# Shaping a nanobody against RNA 2',3'-cyclic phosphodiesterase

The target, an RNA 2',3'-cyclic phosphodiesterase from the Terrabacteria group: MRLFVAINFDQNVKDYLSEVQALVRSTAFKGNYTLYDNFHLTLRFLGEFPEGEVDTFCDCLDELACDAKPFTIRIGDINSFNRKDKHIVYVDVTENKEELYKLAKKLNEIIDKTIEVEDKTPFKPHITIGREVVFKNMQTALNVAPYPHPILVNEVSLMLSSRNKHNVLTYTPLYTVRLGEE

The starting binder, a 125-residue nanobody: QVQLVESGGGSVQAGGSLRLSCAASGTTSNLFLVGWFRQAPGKEREGVAALNVVVGLGYYADSVKGRFTVSLDNAKNTVYLQMNSLKPEDTALYYCAAVESVLARWYRPRDYDYWGQGTQVTVSA

The target site has a helical side, with acidic Glu51, Asp55, Asp59 and Asp62 around Val54 and Cys58. Its other side consists of strands carrying Met1, Glu155, Leu160 and the stretch from Thr172 to Arg178. Numbering is sequential along each chain, not by an antibody scheme.

Each variant is compared with the template, the best design so far. All structures and binding outcomes here are predicted, not measured.

## 1. Tyrosine 107 to aspartate

How does tyrosine 107 to aspartate rate as a change to predicted binding? Very harmful, most likely. In the binder's CDR3 loop, Tyr107 hydrogen-bonds to target Asp62. The variant has no reliable pose, plausibly because aspartate puts one negative charge beside another. The starting design remains the template.

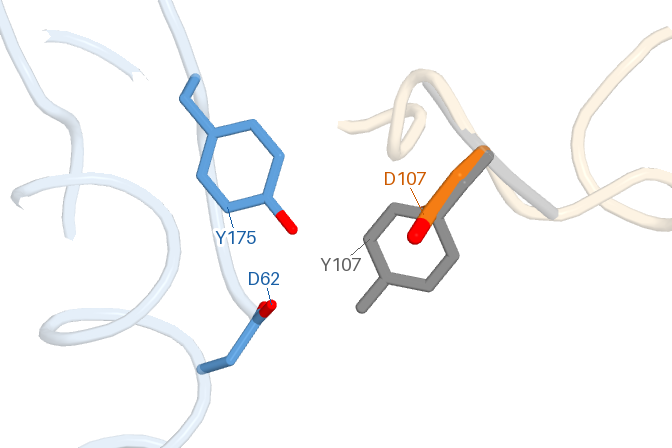
Tyrosine 107 (gray) to aspartate (orange), overlaid on the template's pose, with target Asp62 and Tyr175 in blue. Dashes in these pictures mark polar contacts in a single prediction; the discussion ignores those that don't recur across predictions.

## 2. Arginine 105 to isoleucine

If arginine 105 were changed to isoleucine, would binding suffer? Yes, it is predicted to suffer badly. Arg105, in CDR3, forms a salt bridge with target Asp62 and rests against Tyr175. Isoleucine cannot supply that charge, which may explain why the variant cannot be placed with confidence.

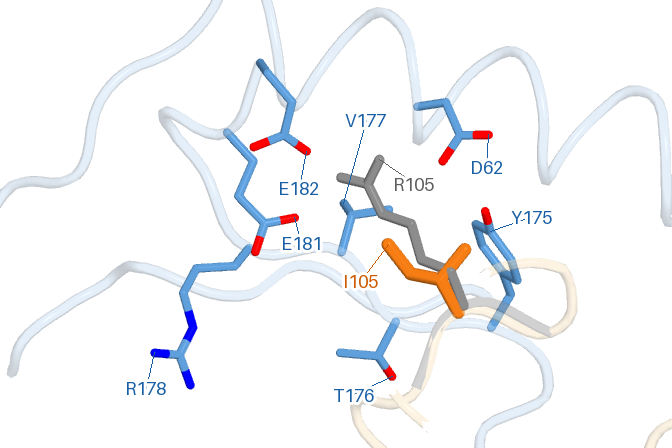
Arginine 105 to isoleucine, overlaid on the template's pose near target Asp62 and Tyr175.

## 3. Leucine 57 to lysine

Is the leucine 57 to lysine variant predicted to be the better binder? No, far worse. Leu57, in CDR2, nestles against target Met1, Glu51, Val54 and Leu174. Lysine yields no dependable pose, suggesting that this largely nonpolar patch resists a charge despite Glu51.

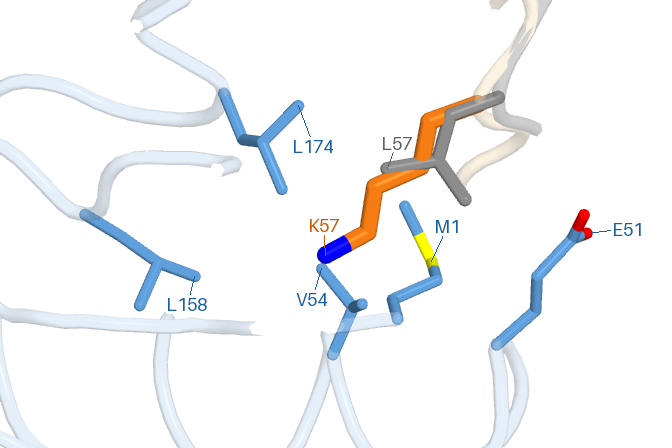
Leucine 57 to lysine, overlaid on the template's pose near target Met1, Glu51, Val54 and Leu174.

## 4. Arginine 105 to lysine

Is the arginine 105 to lysine variant a stronger binder? No, it is expected to bind about as well. Lysine keeps the salt bridge to target Asp62 and the contact with Tyr175. Binder Val102 gains contact with target Pro173, while binder Tyr107 loses its hydrogen bond to Asp62. The template keeps arginine.

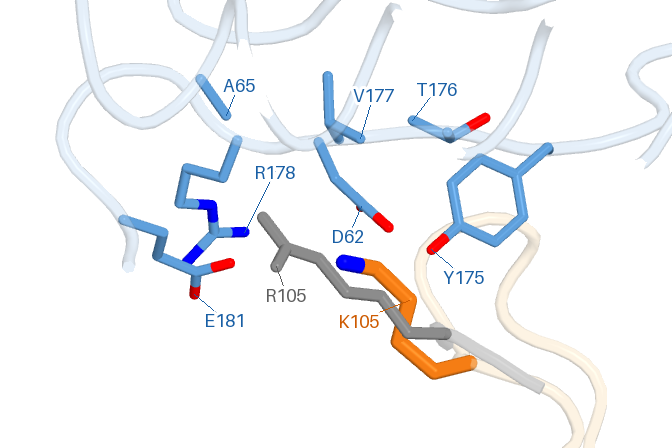
Arginine 105 to lysine, beside target Asp62 and Tyr175.

## 5. Tyrosine 59 to histidine

How does tyrosine 59 to histidine rate as a replacement? Highly beneficial, the prediction says. Tyr59, in CDR2, touches target Cys58 and hydrogen-bonds to the Leu174 backbone. Histidine instead lies against target Asp55 and hydrogen-bonds to it, so the smaller polar ring may suit the acidic helix better.

Binder Val55 also gains contact with target Leu174, while the binder's framework Lys65 loses its salt bridge to Asp55. This variant becomes the template.

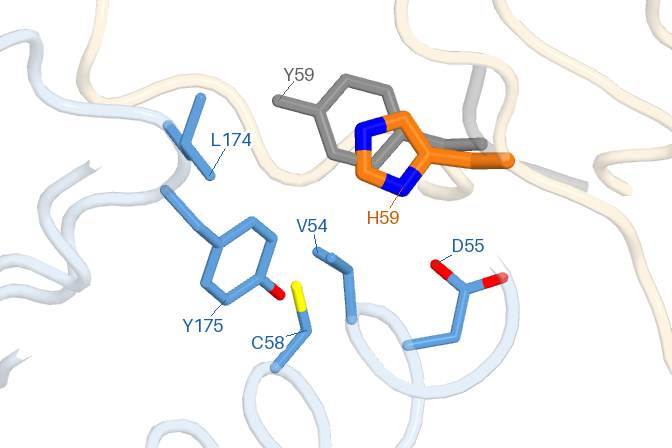
Tyrosine 59 to histidine, with target Asp55, Cys58 and Leu174.

## 6. Arginine 105 to lysine, with His59

Would binding suffer if arginine 105 were changed to lysine in this template? Yes, predicted binding falls sharply. Arg105 now hydrogen-bonds to the backbone of target Glu182, besides bridging to Asp62 and packing against Asp62 and Tyr175. Lysine gives no trustworthy pose, perhaps because one amino group cannot serve both polar partners. A replacement tolerated in one template need not be tolerated in the next.

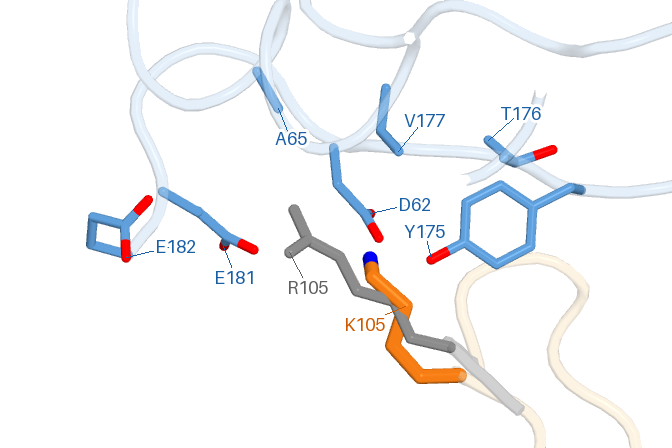
Arginine 105 to lysine, with target Asp62, Tyr175 and Glu182.

## 7. Valine 55 to leucine

Is the valine 55 to leucine variant predicted to bind better? No, much worse. The binder's Val55, in CDR2, sits against target Thr172 and Leu174. With leucine the pose is uncertain. Both side chains are nonpolar, so the likely difficulty is leucine's extra length or different branching.

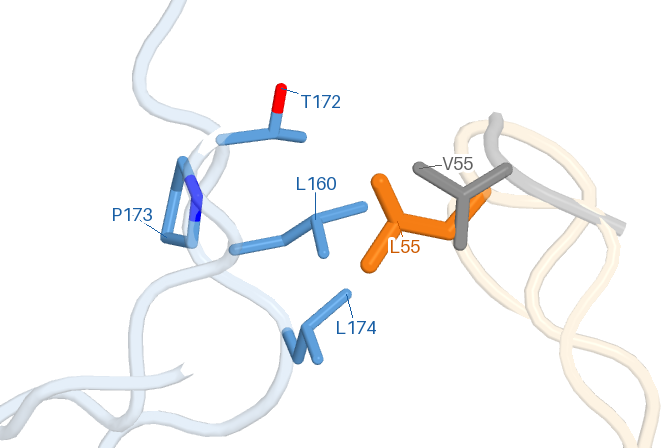
Valine 55 to leucine, overlaid on the template's pose near target Leu160, Thr172 and Leu174.

## 8. Arginine 108 to lysine

Does arginine 108 to lysine make a stronger binder? No, it is modelled as weaker. Arg108, in CDR3, hydrogen-bonds to the backbone of target Glu182, whereas lysine finds no lasting partner. Binder Arg105 also loses its packing and salt bridge with target Asp62, so the effect seems to spread along the loop.

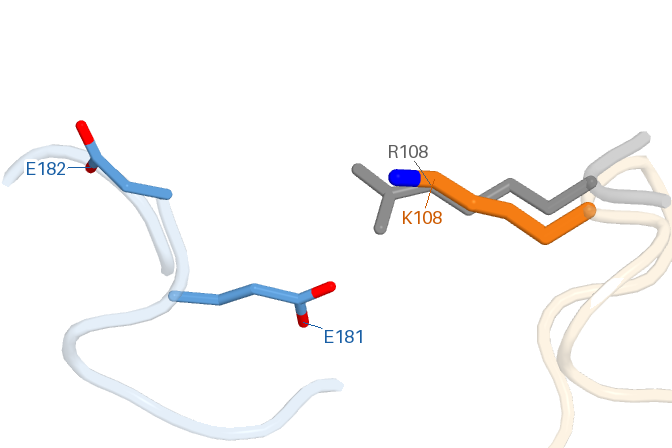
Arginine 108 to lysine, near target Glu181 and Glu182.

## 9. Leucine 103 to glutamine

How does leucine 103 to glutamine rate for predicted binding? Beneficial, most likely. Leu103, in CDR3, leans on target Glu155 and Thr176. Glutamine keeps the Thr176 contact and hydrogen-bonds to Glu155, plausibly a better match for that carboxylate.

The pose also shifts. Binder Phe32 meets target Leu174, binder Val55 meets Leu160, and binder Val102 pairs backbone to backbone with Thr176. Target Asp55 loses its packing with binder His59 and its hydrogen bond to the Tyr60 backbone, and binder Arg105 stops packing against Asp62. This variant becomes the template.

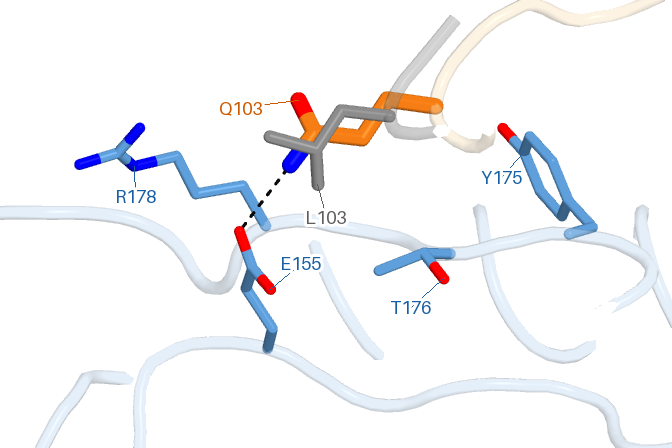
Leucine 103 to glutamine, with target Glu155 and Thr176.

## 10. Arginine 105 to lysine, with His59 and Gln103

After that shift, would arginine 105 to lysine hurt binding? Yes, severely, according to the prediction. Arg105 now forms salt bridges with target Asp55, Asp59 and Asp62, hydrogen-bonds to the Asp55 backbone, and touches Cys58 and Tyr175. The variant has no convincing pose, probably because lysine cannot span three acids as arginine's broad guanidinium group does.

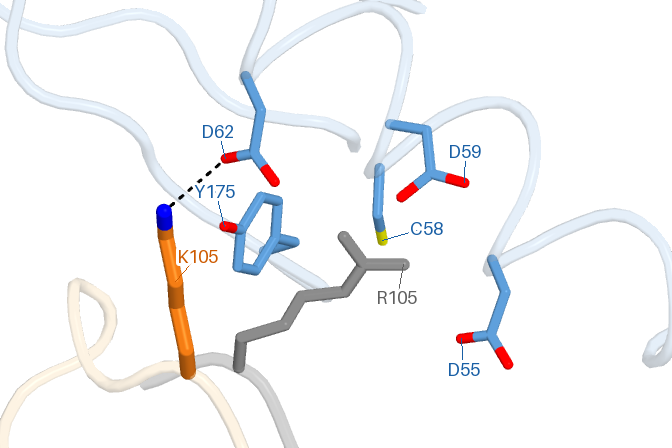
Arginine 105 to lysine, among target Asp55, Asp59 and Asp62.

## 11. Leucine 57 to glutamine

Is the leucine 57 to glutamine variant predicted to be the better binder? No, far worse. Leu57 contacts target Met1, Glu51 and Val54, and glutamine leaves the binder without a reliable placement. As with lysine, a polar tip appears ill suited to this patch, even when uncharged.

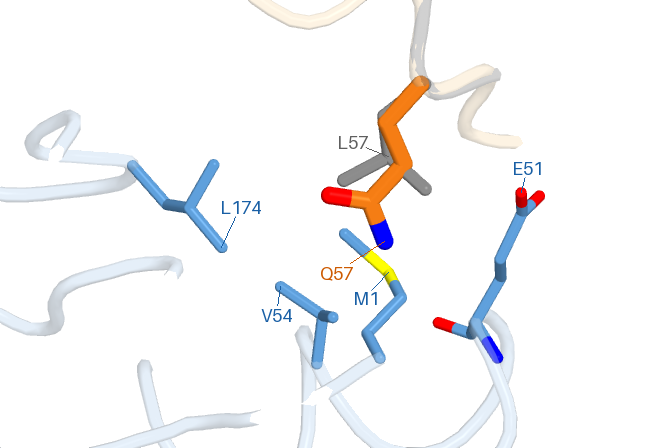
Leucine 57 to glutamine, overlaid on the template's pose near target Met1, Glu51 and Val54.

## 12. Glutamine 103 to histidine

Is the glutamine 103 to histidine variant a stronger binder? Yes, it is computed to be stronger. Histidine retains glutamine's hydrogen bond to target Glu155 and its contact with Thr176. It adds a hydrogen bond to Arg178 and packing against Val177 and Arg178, while binder Val102 settles against Thr176. The ring probably helps by combining two hydrogen-bonding nitrogens with a flat surface. This variant becomes the template.

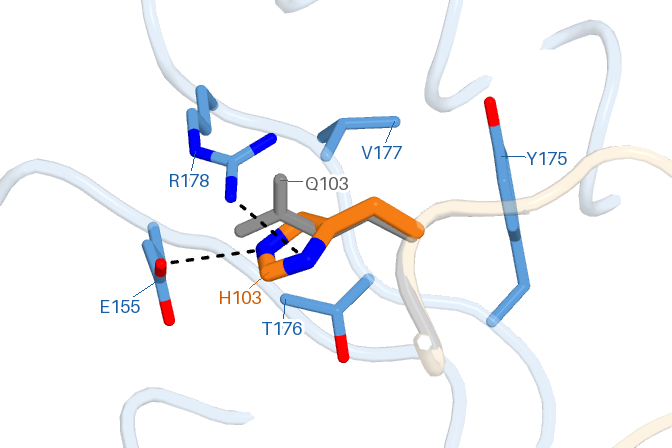
Glutamine 103 to histidine, with target Glu155, Thr176, Val177 and Arg178.

## 13. Arginine 105 to phenylalanine

How does arginine 105 to phenylalanine rate as a change to binding? It is predicted to be very harmful. An aromatic ring might mimic arginine's packing against target Cys58 and Tyr175, but it cannot form salt bridges with the aspartates. No dependable pose emerges, suggesting that bulk is not enough.

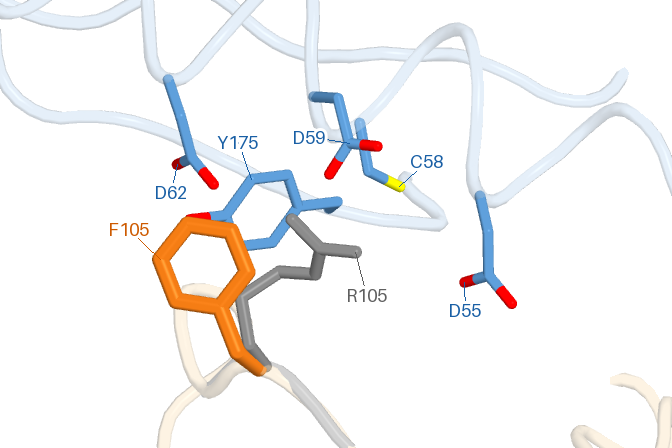
Arginine 105 to phenylalanine, overlaid on the template's pose near target Cys58, Asp62 and Tyr175.

## 14. Tyrosine 107 to isoleucine

If tyrosine 107 were changed to isoleucine, would binding suffer? Yes, it is expected to weaken. Tyr107 now only grazes target Asp59, and isoleucine makes no consistent contact, so the local contacts explain little. The cost may be indirect: binder His59 loses its hydrogen bond to target Asp55, although binder His103 gains one to the Thr176 backbone and binder Arg108 gains one to Tyr175.

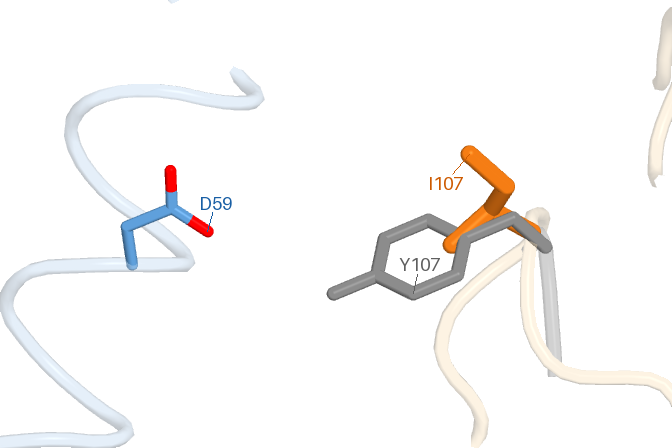
Tyrosine 107 to isoleucine, near target Asp59.

## 15. Leucine 57 to methionine

Is the leucine 57 to methionine variant predicted to bind better? No, about equally well. Methionine touches target Met1, Glu51 and Val54 just as leucine does, which supports the idea that nonpolar character matters here. The template keeps leucine.

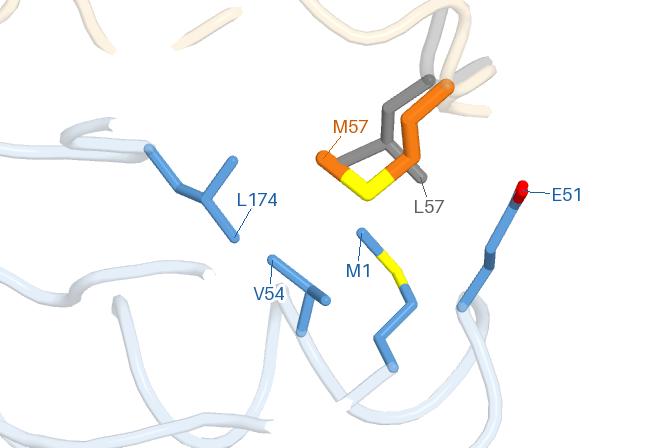
Leucine 57 to methionine, with target Met1, Glu51 and Val54.

## 16. Arginine 105 to leucine

Does arginine 105 to leucine give a stronger binder? No, a far weaker one is predicted. Leucine offers no charge to arginine's partners, target Asp55, Asp59 and Asp62, which is the likely reason it cannot be placed reliably. The template is unchanged.

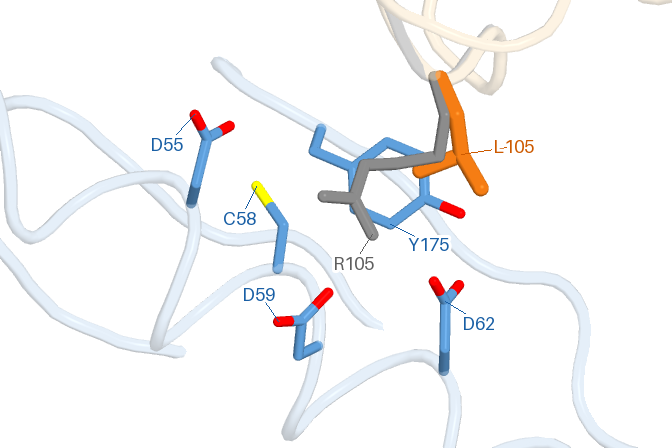
Arginine 105 to leucine, overlaid on the template's pose near target Asp55, Asp59 and Asp62.

## What this target wants

The best design overall carries tyrosine 59 to histidine and leucine 103 to histidine, the latter by way of glutamine. It is predicted to bind far better than the start, with a confidently modelled interface.

Its sequence: QVQLVESGGGSVQAGGSLRLSCAASGTTSNLFLVGWFRQAPGKEREGVAALNVVVGLGHYADSVKGRFTVSLDNAKNTVYLQMNSLKPEDTALYYCAAVESVHARWYRPRDYDYWGQGTQVTVSA

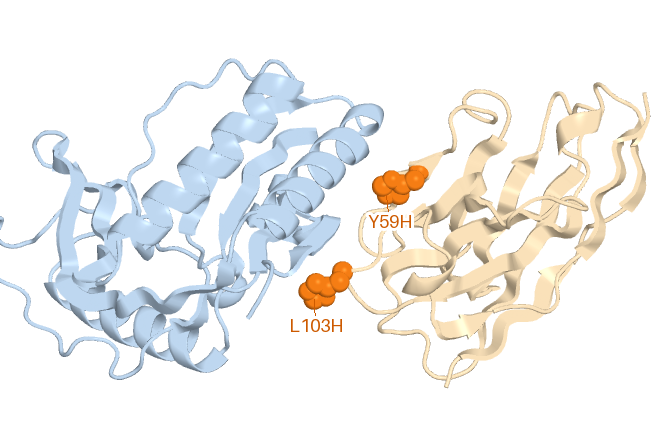
The final complex, with the target pale blue, the binder pale orange, and binder His59 and His103 as orange spheres.

On the helical side, the predictions favor arginine at binder position 105, facing target Asp55, Asp59 and Asp62, and histidine at 59, bonding to Asp55. Binder Trp106 and Arg108 engage the same acidic cluster. Along the strands, they favor histidine at 103, linking target Glu155 and Arg178, beside the backbone pairing of binder Val102 with Thr176. For nonpolar contacts, they favor compact valine at binder position 55 and leucine or methionine at 57.

The predictions argue against polar side chains at 57, leucine at 55, aspartate or isoleucine at 107, and lysine at 108. They also disfavor giving up Arg105: every nonpolar replacement tried fares far worse, and lysine holds level only in the starting design.